The target is the EVE domain-containing protein from Candidatus Saccharibacteria bacterium.

Target sequence: MEYWLVKADPETDYSIDDLKRDKHTVWDGVHNFAAIGHIKRMNPGDFVYIYHSQKAKSIVGMAEVSGNPFENHDDPRPSWAVELTFVKKTRPVTLQDIKNEPICADWQLVRNSRLSVMPVPRSVNTWLEQQTAESD

Starting minibinder sequence: QPLDPNSPESRERARRRHQRRIALLRRQGKLAKYLRYFRRYQRFIRRNGTEQATPEELDELFGDDEDFSHETIDALYYLVNQ

Folding the sequences together gives this model.
Amino acid sequence: MEYWLVKADPETDYSIDDLKRDKHTVWDGVHNFAAIGHIKRMNPGDFVYIYHSQKAKSIVGMAEVSGNPFENHDDPRPSWAVELTFVKKTRPVTLQDIKNEPICADWQLVRNSRLSVMPVPRSVNTWLEQQTAESD
Amino acid sequence: QPLDPNSPESRERARRRHQRRIALLRRQGKLAKYLRYFRRYQRFIRRNGTEQATPEELDELFGDDEDFSHETIDALYYLVNQ
């Protein structure tokens, strides 16, 4: 079981509230080759953190991979997609919180601001679970 | 129920997403600037013989402007190929 992160701009693309309303969605429109490579490695049952880009710059919820990744044949450029199913909204974990955390220092979210799909290393996920649990 | 990524509905959803992003760029007064960046981007991929820049290469080219992202490039591809 693996953990992933995907980015969307809530104003122009898709929000955690849209995902909650819809329950299921196809996460599509991914053309960057590195991001495609990550989508292709996803398996049903993997978890995905939803990150709101642009102004929000925060992890705001979770989804589950609910189907095998597939190629989008109708896109004029190489594109892959995957079905995601809503799991929960979480308290926001901001990019600044993540940048201040030494466990996250080598994570692609910190090192590569333009990557829109990435794995979450085990140690980072352990920290994220603590941050999103709403416990004190 | 079952989602069909190749359906007309999926293509319409993508089209609307691109239109919303272009409308936002116009509202922000950024469209002309980002069309110039897009032409610079296209020159870069042509000169380097690649289909697209890596995230690291985009960061090197446009690092001061995080809003000029792959998602913005995708919307600009849509706009110029209408």

All structures and binding outcomes here are computed, and none has been measured.

In trial 1, what S69T produces is much tighter predicted binding than the starting design. This binder loop residue only grazes target Arg114, as either serine or threonine. Elsewhere, binder Arg21 settles against target Thr12, binder Arg13 loses its salt bridge to target Asp28, and binder Pro55 loses contact with target Arg114 and Leu115. These shifts don't explain the gain, though the branched threonine may steady the loop. S69T is kept, making this variant the parent for further edits.

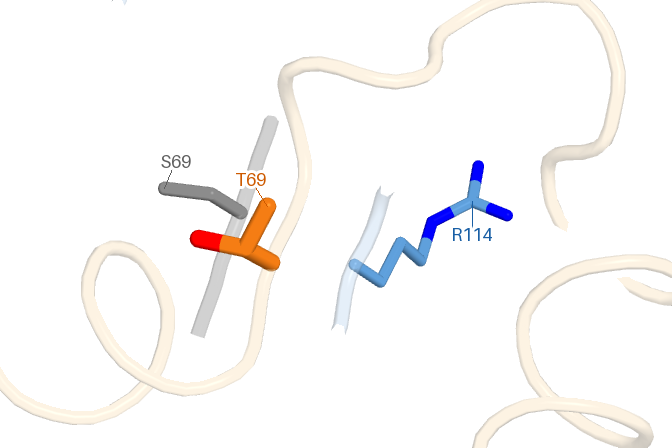
S69T beside target Arg114, with the old side chain in gray, the new one in orange and the target in blue. Dashes in these pictures mark polar contacts in a single prediction; the description keeps to bonds found in a majority of the models.

In trial 2, the Y77R variant is predicted to bind far less tightly than the parent. Binder Tyr77, in helix 4, rests against the target's Arg77 (the matching numbers are a coincidence). The variant cannot be placed reliably on the target, but replacing an aromatic partner for that arginine with another positive charge plausibly causes repulsion. Tyr77 stays.

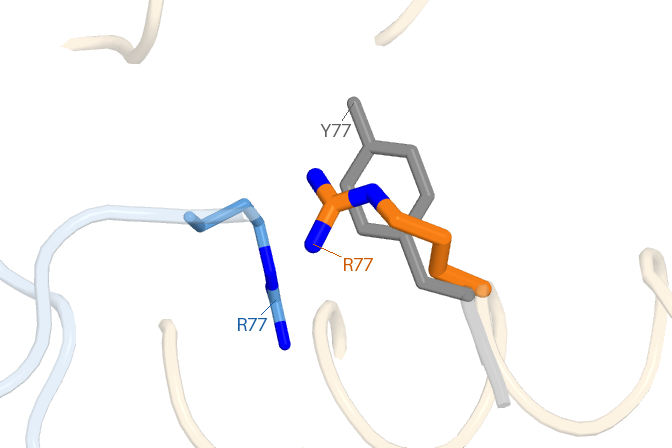
The binder's Y77R edit and the target's Arg77.

In trial 3, predicted binding after R20Q+D65P is far worse than the parent's. Binder Arg20, in helix 1, lies against target Thr12 and hydrogen bonds to its backbone, while binder loop residue Asp65 uses its own backbone to bond to target Arg114. Glutamine shortens the first side chain, and proline restricts the loop. With no dependable model of the complex, either could be responsible, and both are dropped.

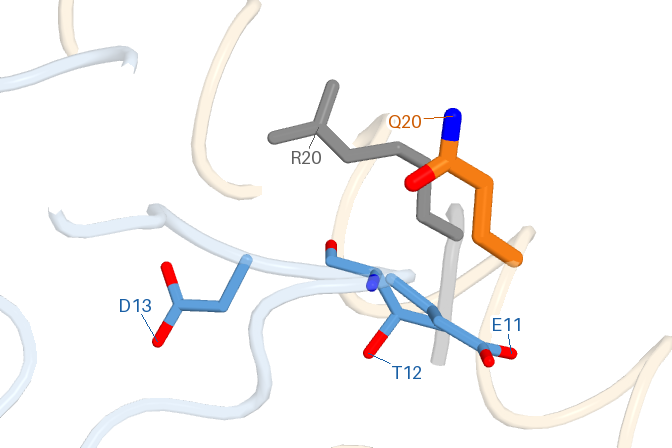
R20Q with target Glu11, Thr12 and Asp13.

Here's what R11Y does in trial 4: it lowers predicted affinity. Binder Arg11, in helix 1, sits against target Asp74, which the tyrosine hardly reaches. A flexible, positive side chain probably suits this acidic loop residue better than a stiff, neutral ring. The parent is unchanged.

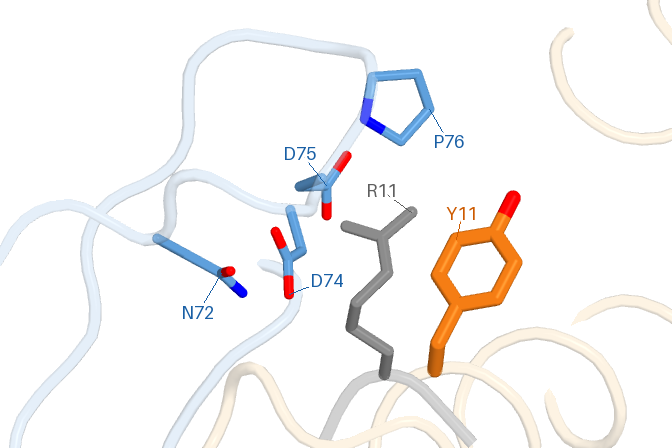
R11Y with target Asn72, Asp74, Asp75 and Pro76.

In trial 5, one would expect the D67L variant to bind more weakly than the parent. At this binder loop position, both aspartate and leucine merely brush target Gln54, and the variant even recovers the salt bridge from binder Arg13 to target Asp28. The contacts therefore don't account for the loss. A greasy side chain may fit these polar surroundings poorly, and Asp67 is retained.

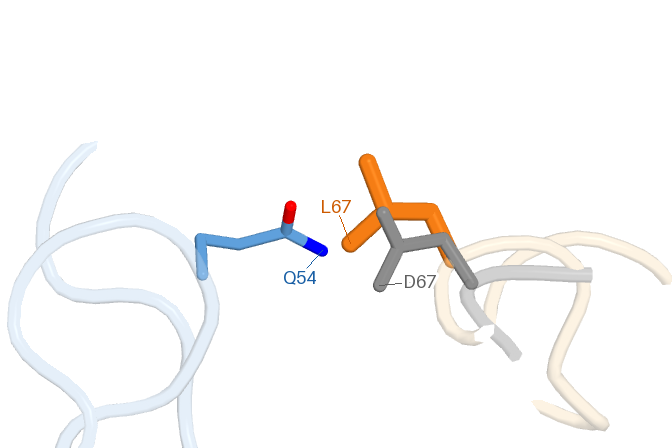
D67L next to target Gln54.

In trial 6, R20Q alone seems to diminish predicted affinity sharply. No trustworthy bound arrangement emerges, so the glutamine's contacts are unknown. Arginine's reach to the backbone of target Thr12 probably matters, and its charge may suit the flanking Glu11 and Asp13. This edit is enough to produce a loss like that in trial 3, which leaves the effect of D65P open. Arg20 stays.

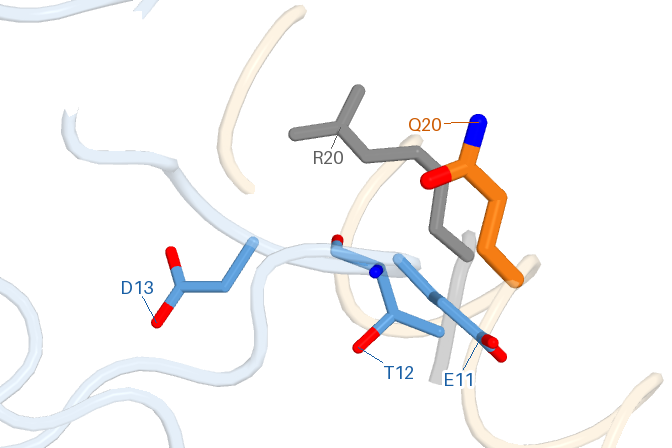
R20Q by the target loop carrying Glu11, Thr12 and Asp13.

In trial 7, what D74S produces is weaker modelled binding. The binder's Asp74, in helix 4, touches and hydrogen bonds to target His31 and forms a salt bridge with target Arg77. Serine still touches His31 but no longer bonds to it, and offers Arg77 only a hydrogen bond. Among other shifts, binder His70 loses its hydrogen bond to target Asn32. Losing the charge pair is a likely cause, and the edit is discarded.

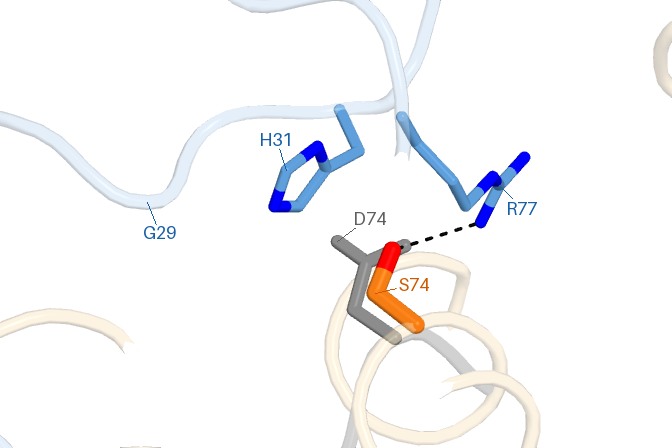
D74S with target Gly29, His31 and Arg77.

In trial 8, the R21Y variant should, by prediction, bind much less tightly than the parent. Binder Arg21, in helix 1, leans on target Thr12 and forms a salt bridge with target Asp13. The variant's position on the target is uncertain, but tyrosine cannot supply that charge pairing, which may explain the drop. The parent keeps Arg21.

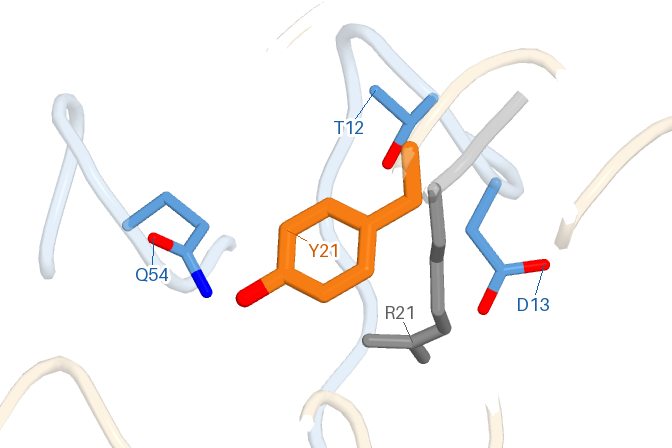
R21Y with target Thr12, Asp13 and Gln54.

In trial 9, computed binding after R17N is far worse than the parent's. From helix 1, binder Arg17 spans two acidic target loops, contacting Asp13 and forming a salt bridge with Asp28. Asparagine is neutral and presumably too short to do the same, although there is no reliable complex to inspect. This edit is also dropped.

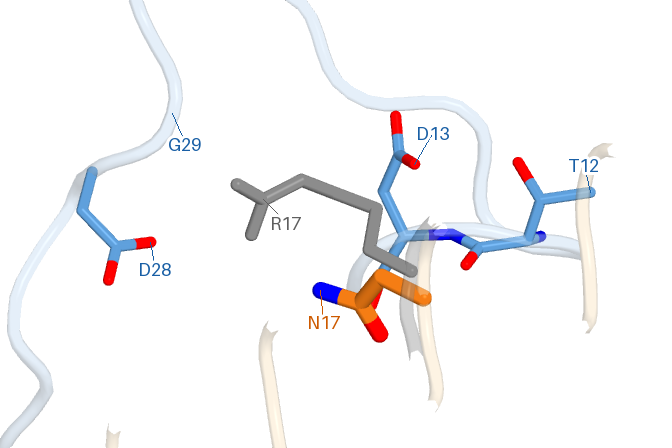
R17N with target Thr12, Asp13, Asp28 and Gly29.

Here's what Q52S+P55S does in trial 10: it lowers expected affinity. Binder loop residue Gln52 hydrogen bonds to the backbone of target His31 and Phe33 and lies against Asn32 and Phe33. Serine gives all that up and just skims target Arg77. In binder helix 3, Ser55 trades proline's packing against target Asn112 for a hydrogen bond to it. The lost glutamine contacts look costly, but this trial cannot separate the edits, and neither is kept.

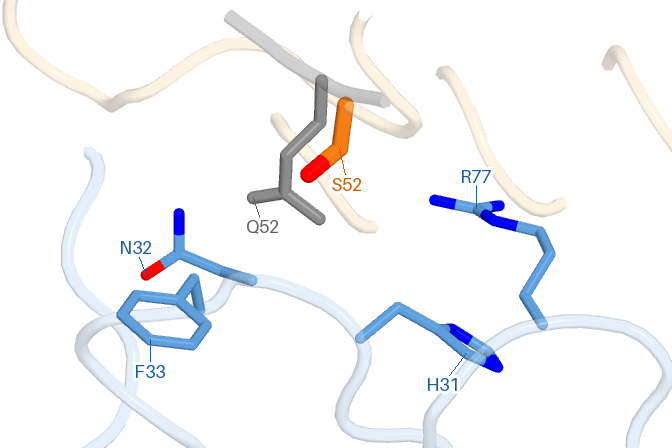
Q52S with target His31, Asn32, Phe33 and Arg77.

In trial 11, one would expect the H70Y variant to bind far more tightly than the parent. Binder His70, in helix 4, touches and hydrogen bonds to target Asn32. Tyrosine gives up the bond but packs against both Asn32 and target Arg114, while binder Asp67 closes in on target Gln54. The larger ring probably offers the arginine a surface worth more than the lost bond. H70Y joins S69T in the new parent.

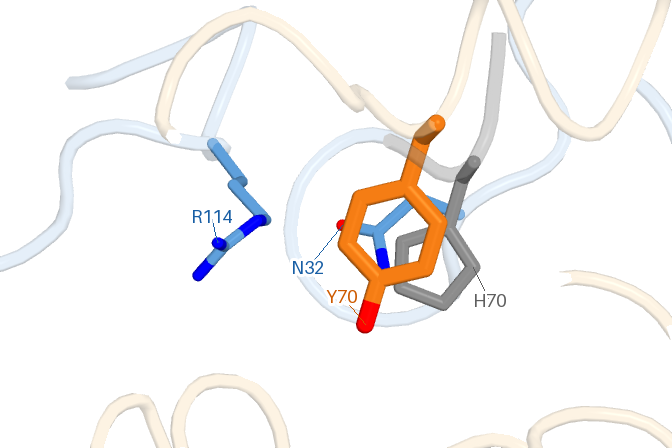
H70Y with target Asn32 and Arg114.

In trial 12, P55L seems to reduce modelled affinity. Leucine in binder helix 3 contacts target Asn112 just as proline does, so the local contacts give no clear reason. Farther off, binder Leu3 leaves target His24 and Thr25, and binder Asp67 loses its packing with target Gln54. Proline may help set the local backbone shape, which would also fit the serine variant in trial 10. Pro55 remains.

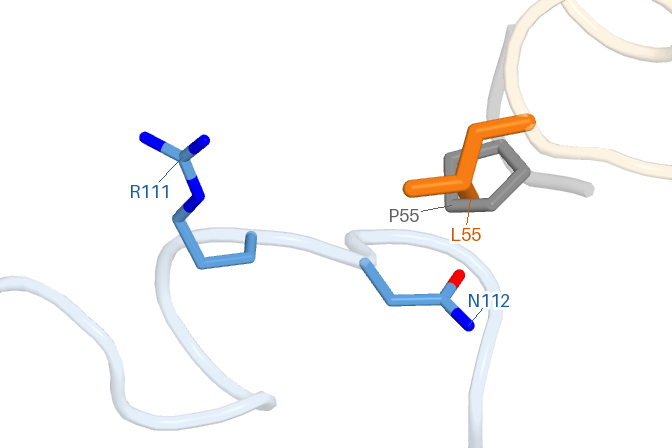
P55L beside target Arg111 and Asn112.

In trial 13, what Y77R produces on the current parent is much weaker predicted binding. This time the complex can be read: the new binder arginine still lies against target Arg77, putting like charges close together. That supports the repulsion suspected in trial 2. Binder Phe62 also comes away from target Arg114, and gains such as binder Glu51 meeting target Phe33 do not compensate. Tyr77 is retained.

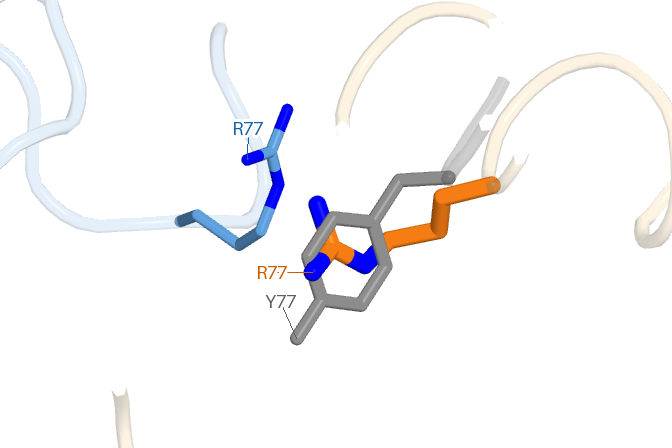
Y77R on the binder, shown with target Arg77.

In trial 14, the L3I variant is predicted to bind about as well as the parent. In the binder's N-terminal loop, leucine contacts His24 and Thr25 on a target strand, whereas isoleucine contacts neighbouring Val26. This looks like an even exchange of packing between similar hydrophobic side chains. The parent keeps Leu3.

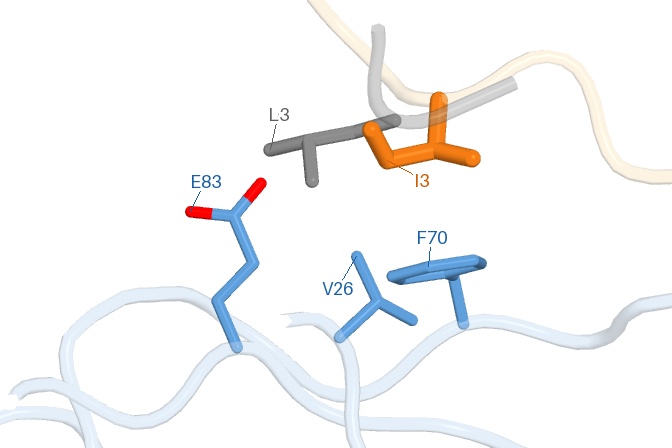
L3I with target Val26, Phe70 and Glu83, with the old binder overlaid on the new pose.

In trial 15, predicted binding after D65L+Y70Q is far worse than the parent's. Both edited positions engage target Arg114, binder Asp65 through a backbone hydrogen bond and binder Tyr70 through packing that extends to target Asn32. The variant has no convincing docked structure. Removing the ring, disturbing the loop or both could undermine this patch, so neither edit can be singled out. Both are dropped.

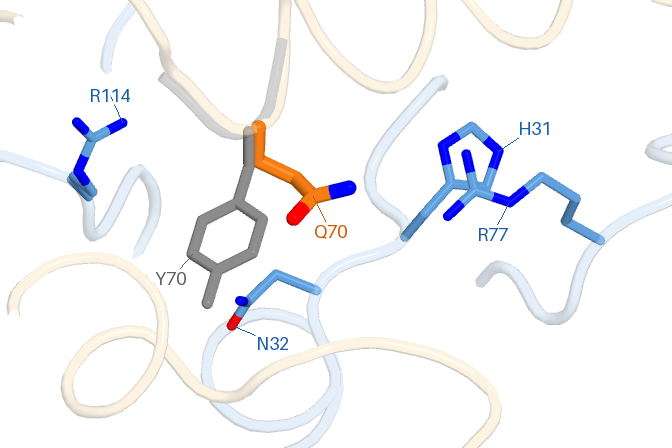
Y70Q with target His31, Asn32, Arg77 and Arg114.

Here's what S10G+Q19E does in trial 16: it raises predicted affinity greatly. Both positions lie in binder helix 1, and neither makes lasting contact with the target before or after. The visible change is at the binder's N-terminus, where Pro2 now lies across target His24, Thr25 and Val26 as Leu3 releases His24 and Thr25. Glycine might let that end reposition, and glutamate might stabilise the arginine-rich helix, but these are guesses and neither edit is tested alone. Both are carried forward.

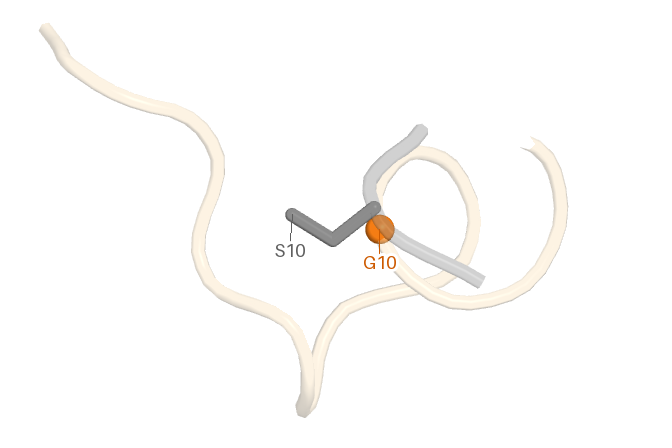
S10G, with no target residue near enough to be drawn.

The best design overall is S10G+Q19E+S69T+H70Y. It is predicted to bind far better than the starting design, and its interface is modelled with confidence.

Final sequence: QPLDPNSPEGRERARRRHERRIALLRRQGKLAKYLRYFRRYQRFIRRNGTEQATPEELDELFGDDEDFTYETIDALYYLVNQ

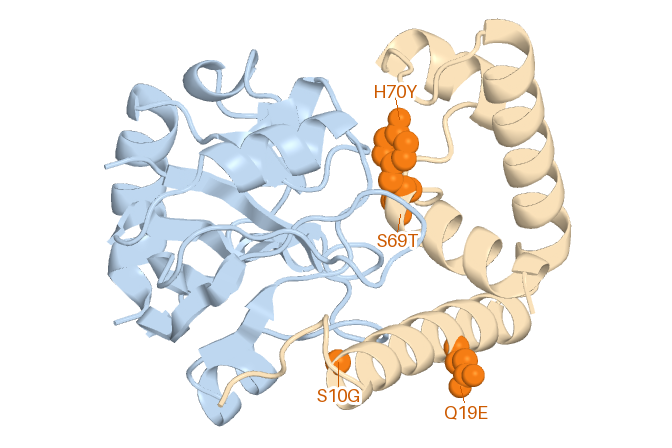
The whole final complex, with the target in pale blue, the binder in pale orange and the side chains that differ from the start as orange spheres.

For this target, the predictions favor long, positive side chains along binder helix 1, facing the acidic loops. Binder Arg17 pairs with target Asp28, Arg21 with target Asp13 and Arg11 with target Asp74, while Arg20 reaches the backbone of target Thr12. In the final model, binder Arg13 and Arg27 add salt bridges to target Asp28 and Glu11, respectively.

Around the target's arginines, they favor aromatic and acidic partners. Binder Tyr77 and Asp74 meet target Arg77, and binder Tyr70 meets target Arg114 alongside Leu58, Asp59, Phe62 and the backbone of Asp65 and Phe68. On the binder, Thr69, Pro55 and Asp67 are also preferred, as probably is Gln52, and so is the combination of Gly10 and Glu19. Position 3 accepts leucine or isoleucine.

The changes to avoid, going by these predictions, are neutral replacements for the tested helix 1 arginines, a positive charge facing target Arg77, loss of the acid at binder position 74, and leucine at binder position 55 or 67.